# Side-chain swaps in a minibinder against a putative restriction endonuclease domain-containing protein from Cyanophyceae

Target sequence: MIAIPHYFSAEEYLQWEDQQEEKHEYVDGMIYAIAGASESHVDVTTNLTVILANHLRGRDCKLFPSDMRLNIASKNIYYYPDLLVTCDERDRLNKKHKNYPCLIIEVLSESTEAKDRGVKFAHYQTIESLQEYVLVSQWEQRVEVFRRDRKFWLLQTYTIDEIVELQSINIEIPIAAIYESVDFDR

Starting binder: MTKEEKRKILLEGAEKIEDAVLEKFAEKMGLTKNDNDMYIVQGEAFEAYKEVYKILRKFDKAVMKEVNK

Modelled complex:
């Protein structure tokens, strides 16, 4: 007897996910639970949320932390990035997911780092609106910004005492502010 | 040919030139495209990219001056 893998359509996933207490990612028929975050992950994400929300106040772009679904329709994918920013008015119509981020930020964890650097980045590269993809370490002051220019993704790495530039939303952030009061754990 | 048509030709021509320069840059730097038809550029290649970018920005400014006449 051959076992047949369970498959969810995107519509079935959305209806099922809306009834769940915990978040799940969806990749072309398969559903994945999202692991809980460490204190340092939460602290870094909180610092970024405050910085970016204050910067974007009163502007045309909007920040969505943690709980907003990102849909990559061409790949039949739903993710929950740690932070996304969208400046596209088409994203104002759907309240449950976004399609056109200009900026995605992932705070690295031991369980997710390989996917964030590999397959997730590959999926995010297919989002035509995406200008910057940011990987933020929770273990040291290190921020990697992949910046799109046409067919090129240009990696600029920032470390201690440097100023992180996010060109997509026109902000410069001292790296120390991202890590303020963060107690690194490993 | 209308003014609008001439502007379109200038912009399309400029884009083709810049694409050709960047493809030659990628070839000379030994870069290969990933499965998404994209180049990932870091380190020495990124430093070289910044120099090419300065030239392309000057070209872009000249093109936009002509387009906006």
């Amino acid at each position: 007897m051959i076992a047949i893998p369970h498959y969810f359509s995107a519509e079935e996933y959305l209806q099922w996910e809306d009834q769940q207490e915990e978040k799940h990612e969806y990749v072309d028929g398969m559903i994945y639970a999202i692991a809980g975050a460490s204190e340092s992950h939460v602290d870094v994400t909180t610092n970024l949320t405050v910085i970016l929300a204050n910067h974007l106040r009163g502007r045309d772009c909007k920040l969505f932390p943690s709980d907003m679904r990102l849909n990559i329709a061409s790949k039949n994918i739903y993710y929950y990035p740690d932070l996304l920013v969208t400046c596209d008015e088409r994203d104002r119509l759907n309240k449950k997911h976004k399609n056109y981020p200009c900026l995605i930020i992932e705070v690295l964890s031991e369980s997710t780092e390989a996917k964030d650097r590999g397959v997730k980045f590959a999926h995010y590269q297919t989002i035509e609106s995406l200008q910057e993809y940011v990987l933020v370490s929770q273990w040291e002051q290190r921020v990697e910004v992949f910046r799109r220019d046409r067919k090129f993704w240009l990696l600029q790495t920032y470390t201690i005492d440097e100023i992180v530039e996010l060109q997509s939303i026109n902000i410069e952030i001292p790296i120390a502010a991202i890590y303020e009061s963060v107690d690194f754990d490993r | 040919m209308t003014k609008e048509e001439k502007r379109k030709i200038l912009l399309e021509g400029a884009e083709k030139i810049e694409d050709a320069v960047l493809e030659k840059f990628a070839e000379k730097m030994g870069l290969t495209k990933n499965d998404n038809d994209m180049y990932i550029v870091q380190g020495e290649a990124f430093e070289a990219y910044k120099e090419v970018y300065k030239i392309l920005r000057k070209f872009d400014k000249a093109v936009m001056k002509e387009v906006n006449k």

Every structure and every change in binding described here came from computation, not measurement.

## Binder helices and loops facing the target's Arg150 to Leu155

Step 1 was the Leu22Ile/Asp60Glu variant. Predicted verdict: an equivalent binder. In the binder's first helix, Ile22 packed against the target's Arg150 and Phe152, as leucine had. In the second helix, Asp60 had lacked a steady contact, while the longer Glu60 formed a salt bridge to Arg150. That extra charge pair brought no evident benefit, and the starting design remained the baseline.

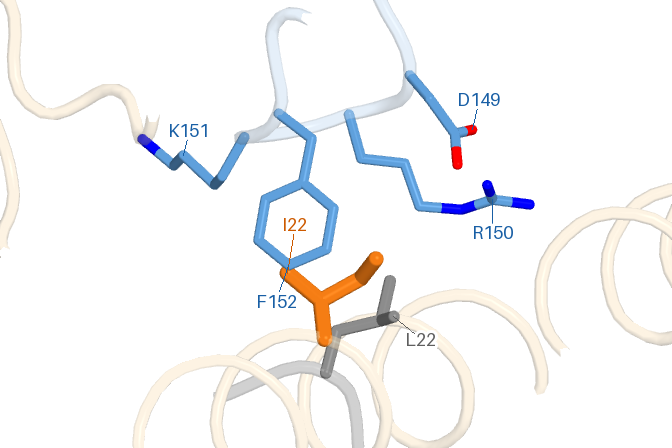
Leu22Ile beside target Asp149, Arg150, Lys151 and Phe152, with the old side chain gray, the new one orange and target residues blue. Dashes in these pictures mark polar contacts in a single prediction; only those that persist from model to model count as bonds in the text.

In step 2, introducing Leu31Met/Asn34Tyr left predicted binding steady. In the binder's loop, Met31 settled against the target's Phe152, which leucine had only grazed, but Tyr34 gave up asparagine's hydrogen bond to target Gln125. Target Lys151 traded its salt bridge with binder Asp37 for bridges with Asp19 and Glu23, and binder Ile40 lost its packing. Gains and losses may have cancelled, and neither swap was kept.

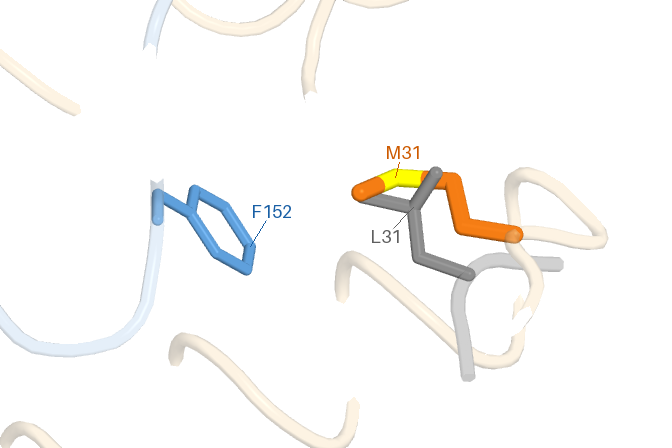
Leu31Met beside target Phe152.

Step 3, Gln42Pro, probably impaired binding, according to the prediction. Binder Gln42, just past the binder's strand, had rested on the target's Leu155, whereas proline made no steady contact. Proline also restricts the backbone and lacks an amide hydrogen, which may have mattered more so close to where the two proteins paired their strands. The baseline stood.

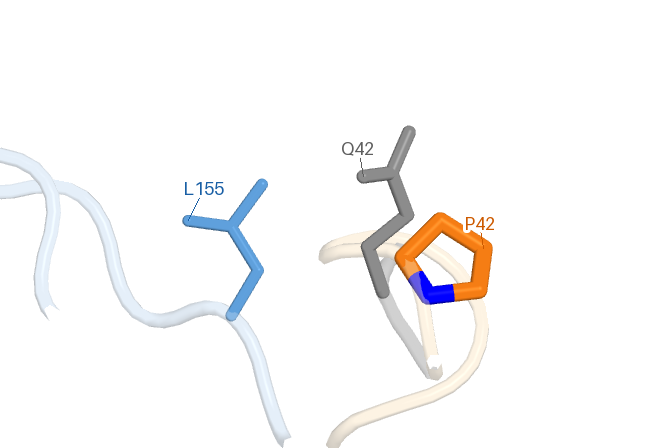
Gln42Pro beside target Leu155.

Summed up in a word, the predicted effect of Glu18Asp in step 4 was neutral. The shorter acid in the binder's first helix kept the salt bridge to target Arg150 but no longer packed against it. That packing therefore seemed dispensable, though with nothing gained, Glu18 stayed.

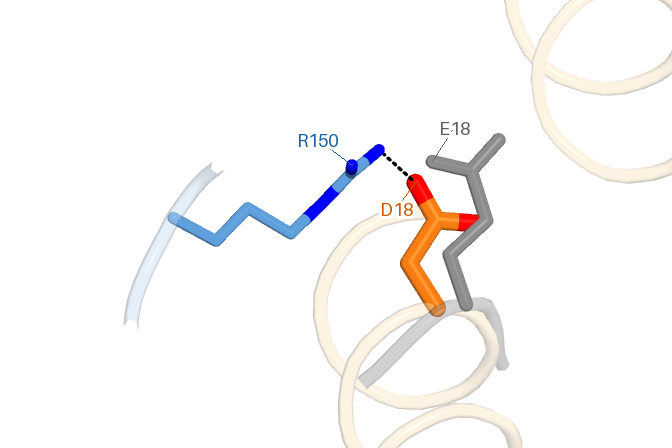
Glu18Asp beside target Arg150.

## Around the target's Trp153 and Phe152

Step 5 brought in Met38Phe/Leu56Phe, and the predicted direction of binding was upward. In the binder's loop, Met38 had packed on the target's Lys151 and Trp153. Phe38 held on to these and also reached Gln125 and Arg148, plausibly because a flat ring suits a site lined by tryptophan and long polar side chains. Position 56, in the second helix, only brushed target Arg150 before and after. The contacts pointed toward Phe38, but neither swap was tried alone. Both entered the new baseline.

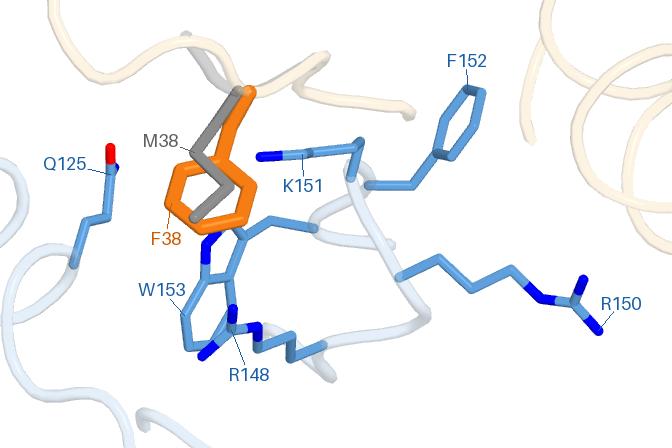
Met38Phe among target Gln125, Arg148, Arg150, Lys151, Phe152 and Trp153.

Step 6, the Phe38Tyr variant, was predicted to be an equivalent binder. Tyrosine preserved the ring's packing and added a hydrogen bond to the target's Arg148. That bond may only have repaid the cost of taking a hydroxyl out of water. Phe38 was retained.

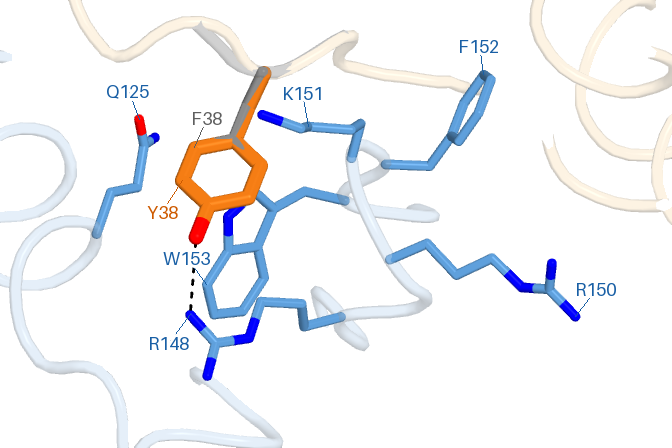
Phe38Tyr among target Gln125, Arg148, Arg150, Lys151, Phe152 and Trp153.

With Ala26Ser introduced in step 7, modelled binding became looser. Ala26, in the binder's first helix, had packed against the target's Phe152, and serine scarcely met it. Binder Asp19 also lost a salt bridge to target Arg150, although binder Phe56 gained packing there. A small polar group was probably a poorer partner for the aromatic ring than alanine's methyl, and the swap was dropped.

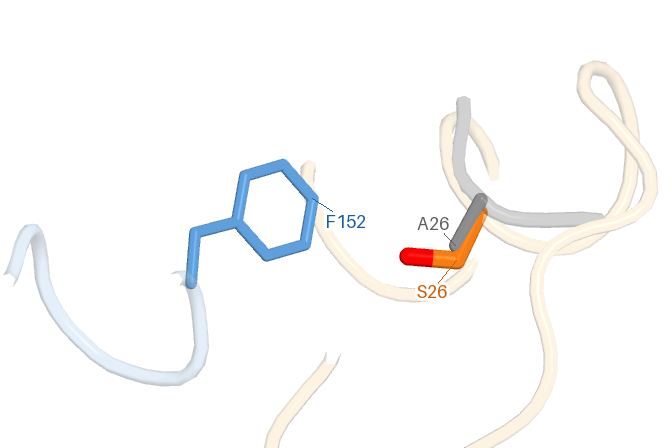
Ala26Ser beside target Phe152.

## The paired strands and the binder loop leading into them

In step 8, Gln42Gly/Phe46Lys was predicted to make little difference to binding. Gly42 almost lost touch with the target's Leu155. In the binder's second helix, Phe46 had packed on target Leu154 and Gln156, while Lys46 kept the former contact and hydrogen-bonded to the latter. Binder Ile40 also picked up target Phe146. Unless these changes compensated, the result suggested that proline's trouble in step 3 lay more in its backbone than in lost packing. The baseline was unchanged.

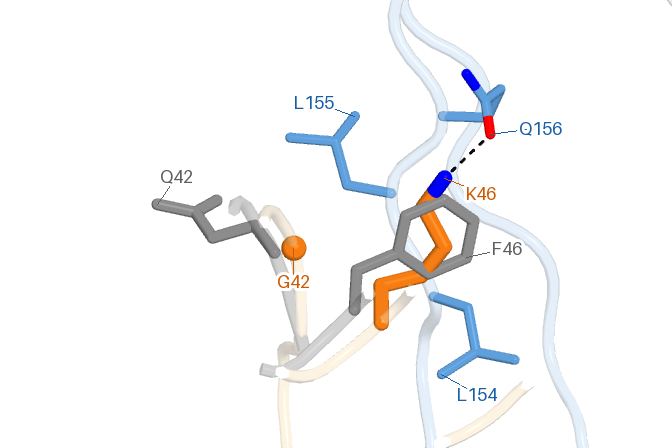
Gln42Gly/Phe46Lys beside target Leu154, Leu155 and Gln156.

For Leu31Asn/Phe38Tyr in step 9, the short description of predicted binding was much worse. The binder could not be placed reliably on the target, so there were no new contacts to read. Since Tyr38 alone had been neutral, suspicion fell on Asn31 or on the combination. Binder Leu31 hardly met target Phe152, but its nonpolar side chain may have helped hold the loop in shape. The pair was discarded.

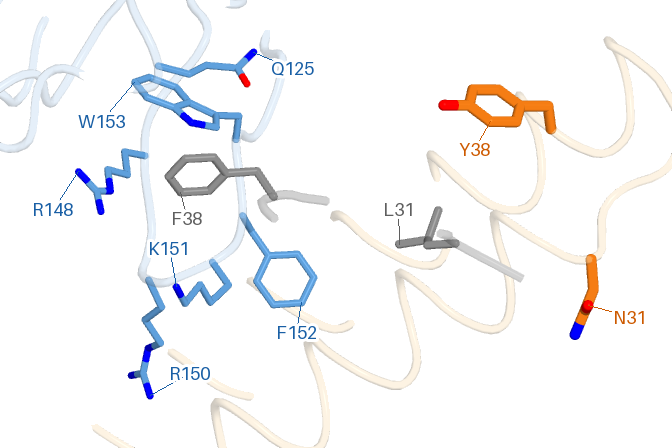
Leu31Asn/Phe38Tyr laid onto the baseline's pose, near target Gln125, Arg148, Arg150, Lys151, Phe152 and Trp153.

Step 10 combined Ala26Arg/Phe38Trp and sent predicted binding sharply downward. Binder Arg26 still packed on the target's Phe152, and Trp38 added target Arg150 and Phe152 to the ring's earlier partners. These contacts did not explain the fall. Crowding from two enlarged side chains, or a new positive charge near an already basic target loop, was possible, but the swaps could not be separated. Neither was carried forward.

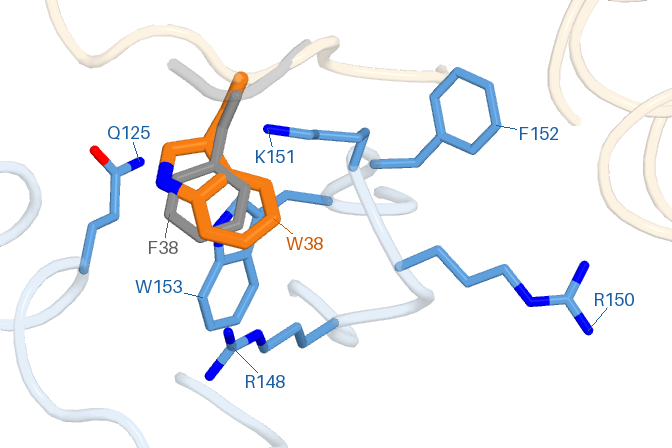
Phe38Trp among target Gln125, Arg148, Arg150, Lys151, Phe152 and Trp153.

Step 11 was the Asn36Leu variant, and the computed verdict was an impaired binder. Asn36, in the binder's loop, had hydrogen-bonded to Gln125 and to the backbone of Ala122 in a target helix. Leucine packed against those residues and Thr126 but could form neither bond. This spot apparently needed a polar partner more than added nonpolar surface, so Asn36 stayed.

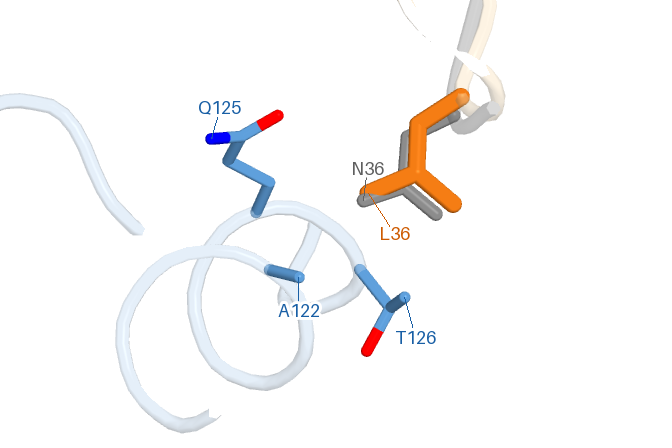
Asn36Leu beside target Ala122, Gln125 and Thr126.

Introducing Glu18Gln/Tyr39Val in step 12 loosened predicted binding. Binder Gln18 still packed on the target's Arg150, but its salt bridge became a hydrogen bond. Binder Asp19 lost its bridge to that arginine too, while Asp60 gained one. In the binder's strand, Val39 kept tyrosine's backbone hydrogen bonds to target Lys151 and Trp153 and its packing on Phe152. Either the missing charge or the smaller strand residue could have been responsible, and the baseline held.

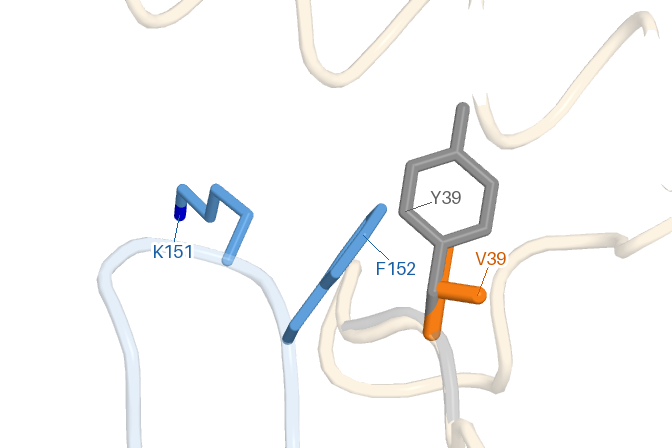
Tyr39Val beside target Lys151 and Phe152.

## The binder's first helix and the target's Asp149 to Phe152

Step 13, Glu15Tyr/Leu31Tyr, was expected to impair binding. Binder Tyr15 packed on the target's Arg150, which glutamate had barely reached, while Tyr31 lost leucine's faint contact with target Phe152. Despite some new packing elsewhere, binder Leu22 came away from Arg150, and Phe25 and Ala26 from Phe152. The bulky rings may have shifted the first helix off its seat. Both swaps were set aside.

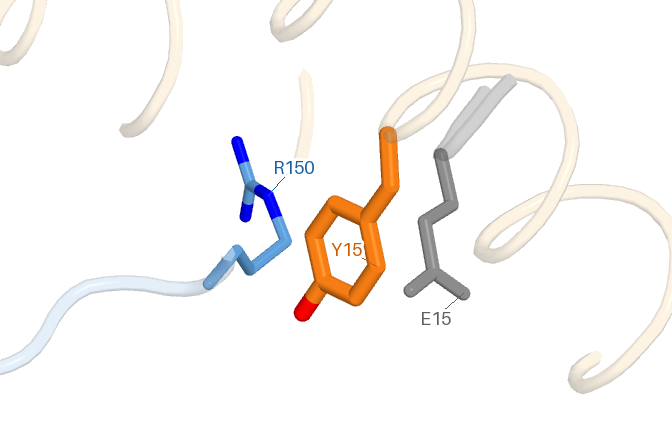
Glu15Tyr beside target Arg150.

In a word, the prediction for Leu22Gln in step 14 was better. Binder Gln22 kept leucine's packing on the target's Arg150 and Phe152, and added hydrogen bonds to the Asp149 side chain and the backbone of Asp149 and Lys151. Its amide likely satisfied polar groups at this turn that leucine could only cover. The gain came even though binder Tyr49 lost its hydrogen bond to Asp149 and binder Glu18 drew close to that like charge. This variant became the baseline.

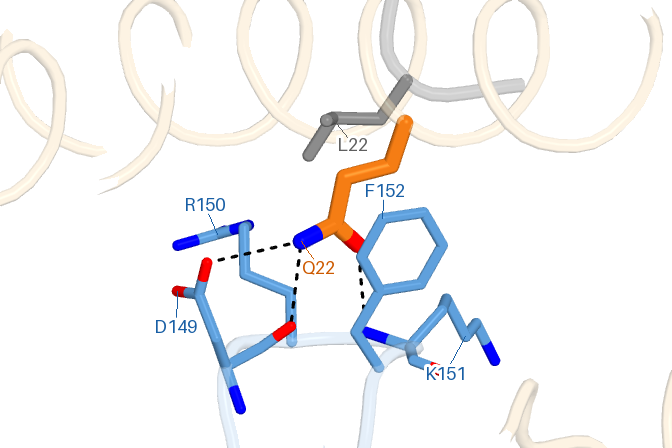
Leu22Gln among target Asp149, Arg150, Lys151 and Phe152.

Step 15 paired Gln22Arg/Ala26Ile, and predicted binding moved in neither direction. Binder Arg22 kept its packing and exchanged glutamine's hydrogen bonds for a salt bridge to target Asp149, but sat near the like charge of Arg150. Ile26 packed on target Phe152 as alanine had. Binder Glu18 lost its hold on Arg150, while Glu23 bridged to target Lys151 and Tyr49 regained its bond to Asp149. The trades seemed to balance, and the baseline was kept.

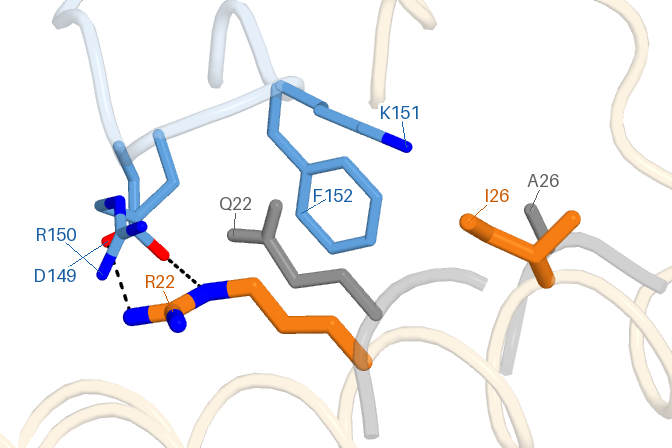
Gln22Arg/Ala26Ile beside target Asp149, Arg150, Lys151 and Phe152.

## What the target wants from a binder

The best design was the step 14 variant, carrying Leu22Gln/Met38Phe/Leu56Phe. It was predicted to bind far better than the starting design, with a confidently modelled interface.

Final binder: MTKEEKRKILLEGAEKIEDAVQEKFAEKMGLTKNDNDFYIVQGEAFEAYKEVYKIFRKFDKAVMKEVNK

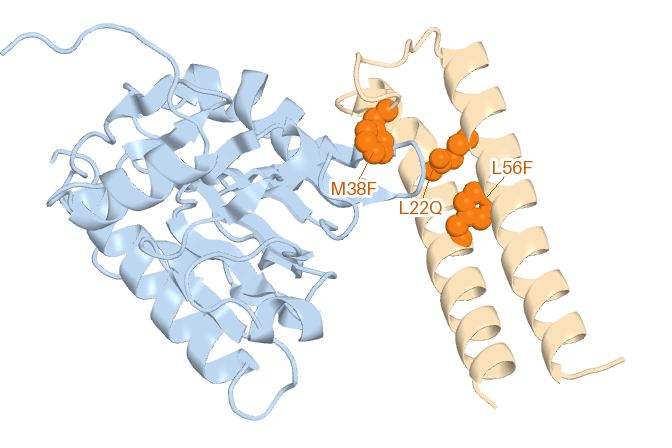
The whole final complex, with the target pale blue, the binder pale orange and the side chains that differ from the start as orange spheres.

The predictions favored a binder built around a short strand, Tyr39 to Val41, hydrogen-bonded to the target's backbone at Lys151, Trp153 and Leu155. Nonpolar and aromatic binder residues surrounded it: Phe25 and Ala26 on target Phe152, Ile40 on Phe121 and Trp153, and Phe46 and Tyr49 on Leu154. At binder position 38, phenylalanine and tyrosine fared equally well in the models.

At the polar margins, the predictions favored side chains that could hydrogen-bond to the target's backbone, namely Gln22 at the Asp149 turn and Asn36 at Ala122. Acidic binder residues complemented target Arg150 and Lys151, although an extra salt bridge did not ensure a gain.

The predictions argued against proline at binder position 42, serine at 26 and leucine at 36. They also disfavored Glu18Gln/Tyr39Val and Glu15Tyr/Leu31Tyr, and most strongly Leu31Asn/Phe38Tyr and Ala26Arg/Phe38Trp, though only as pairs. Overall they favored matching each part of the target's chemistry over simply touching more of its surface.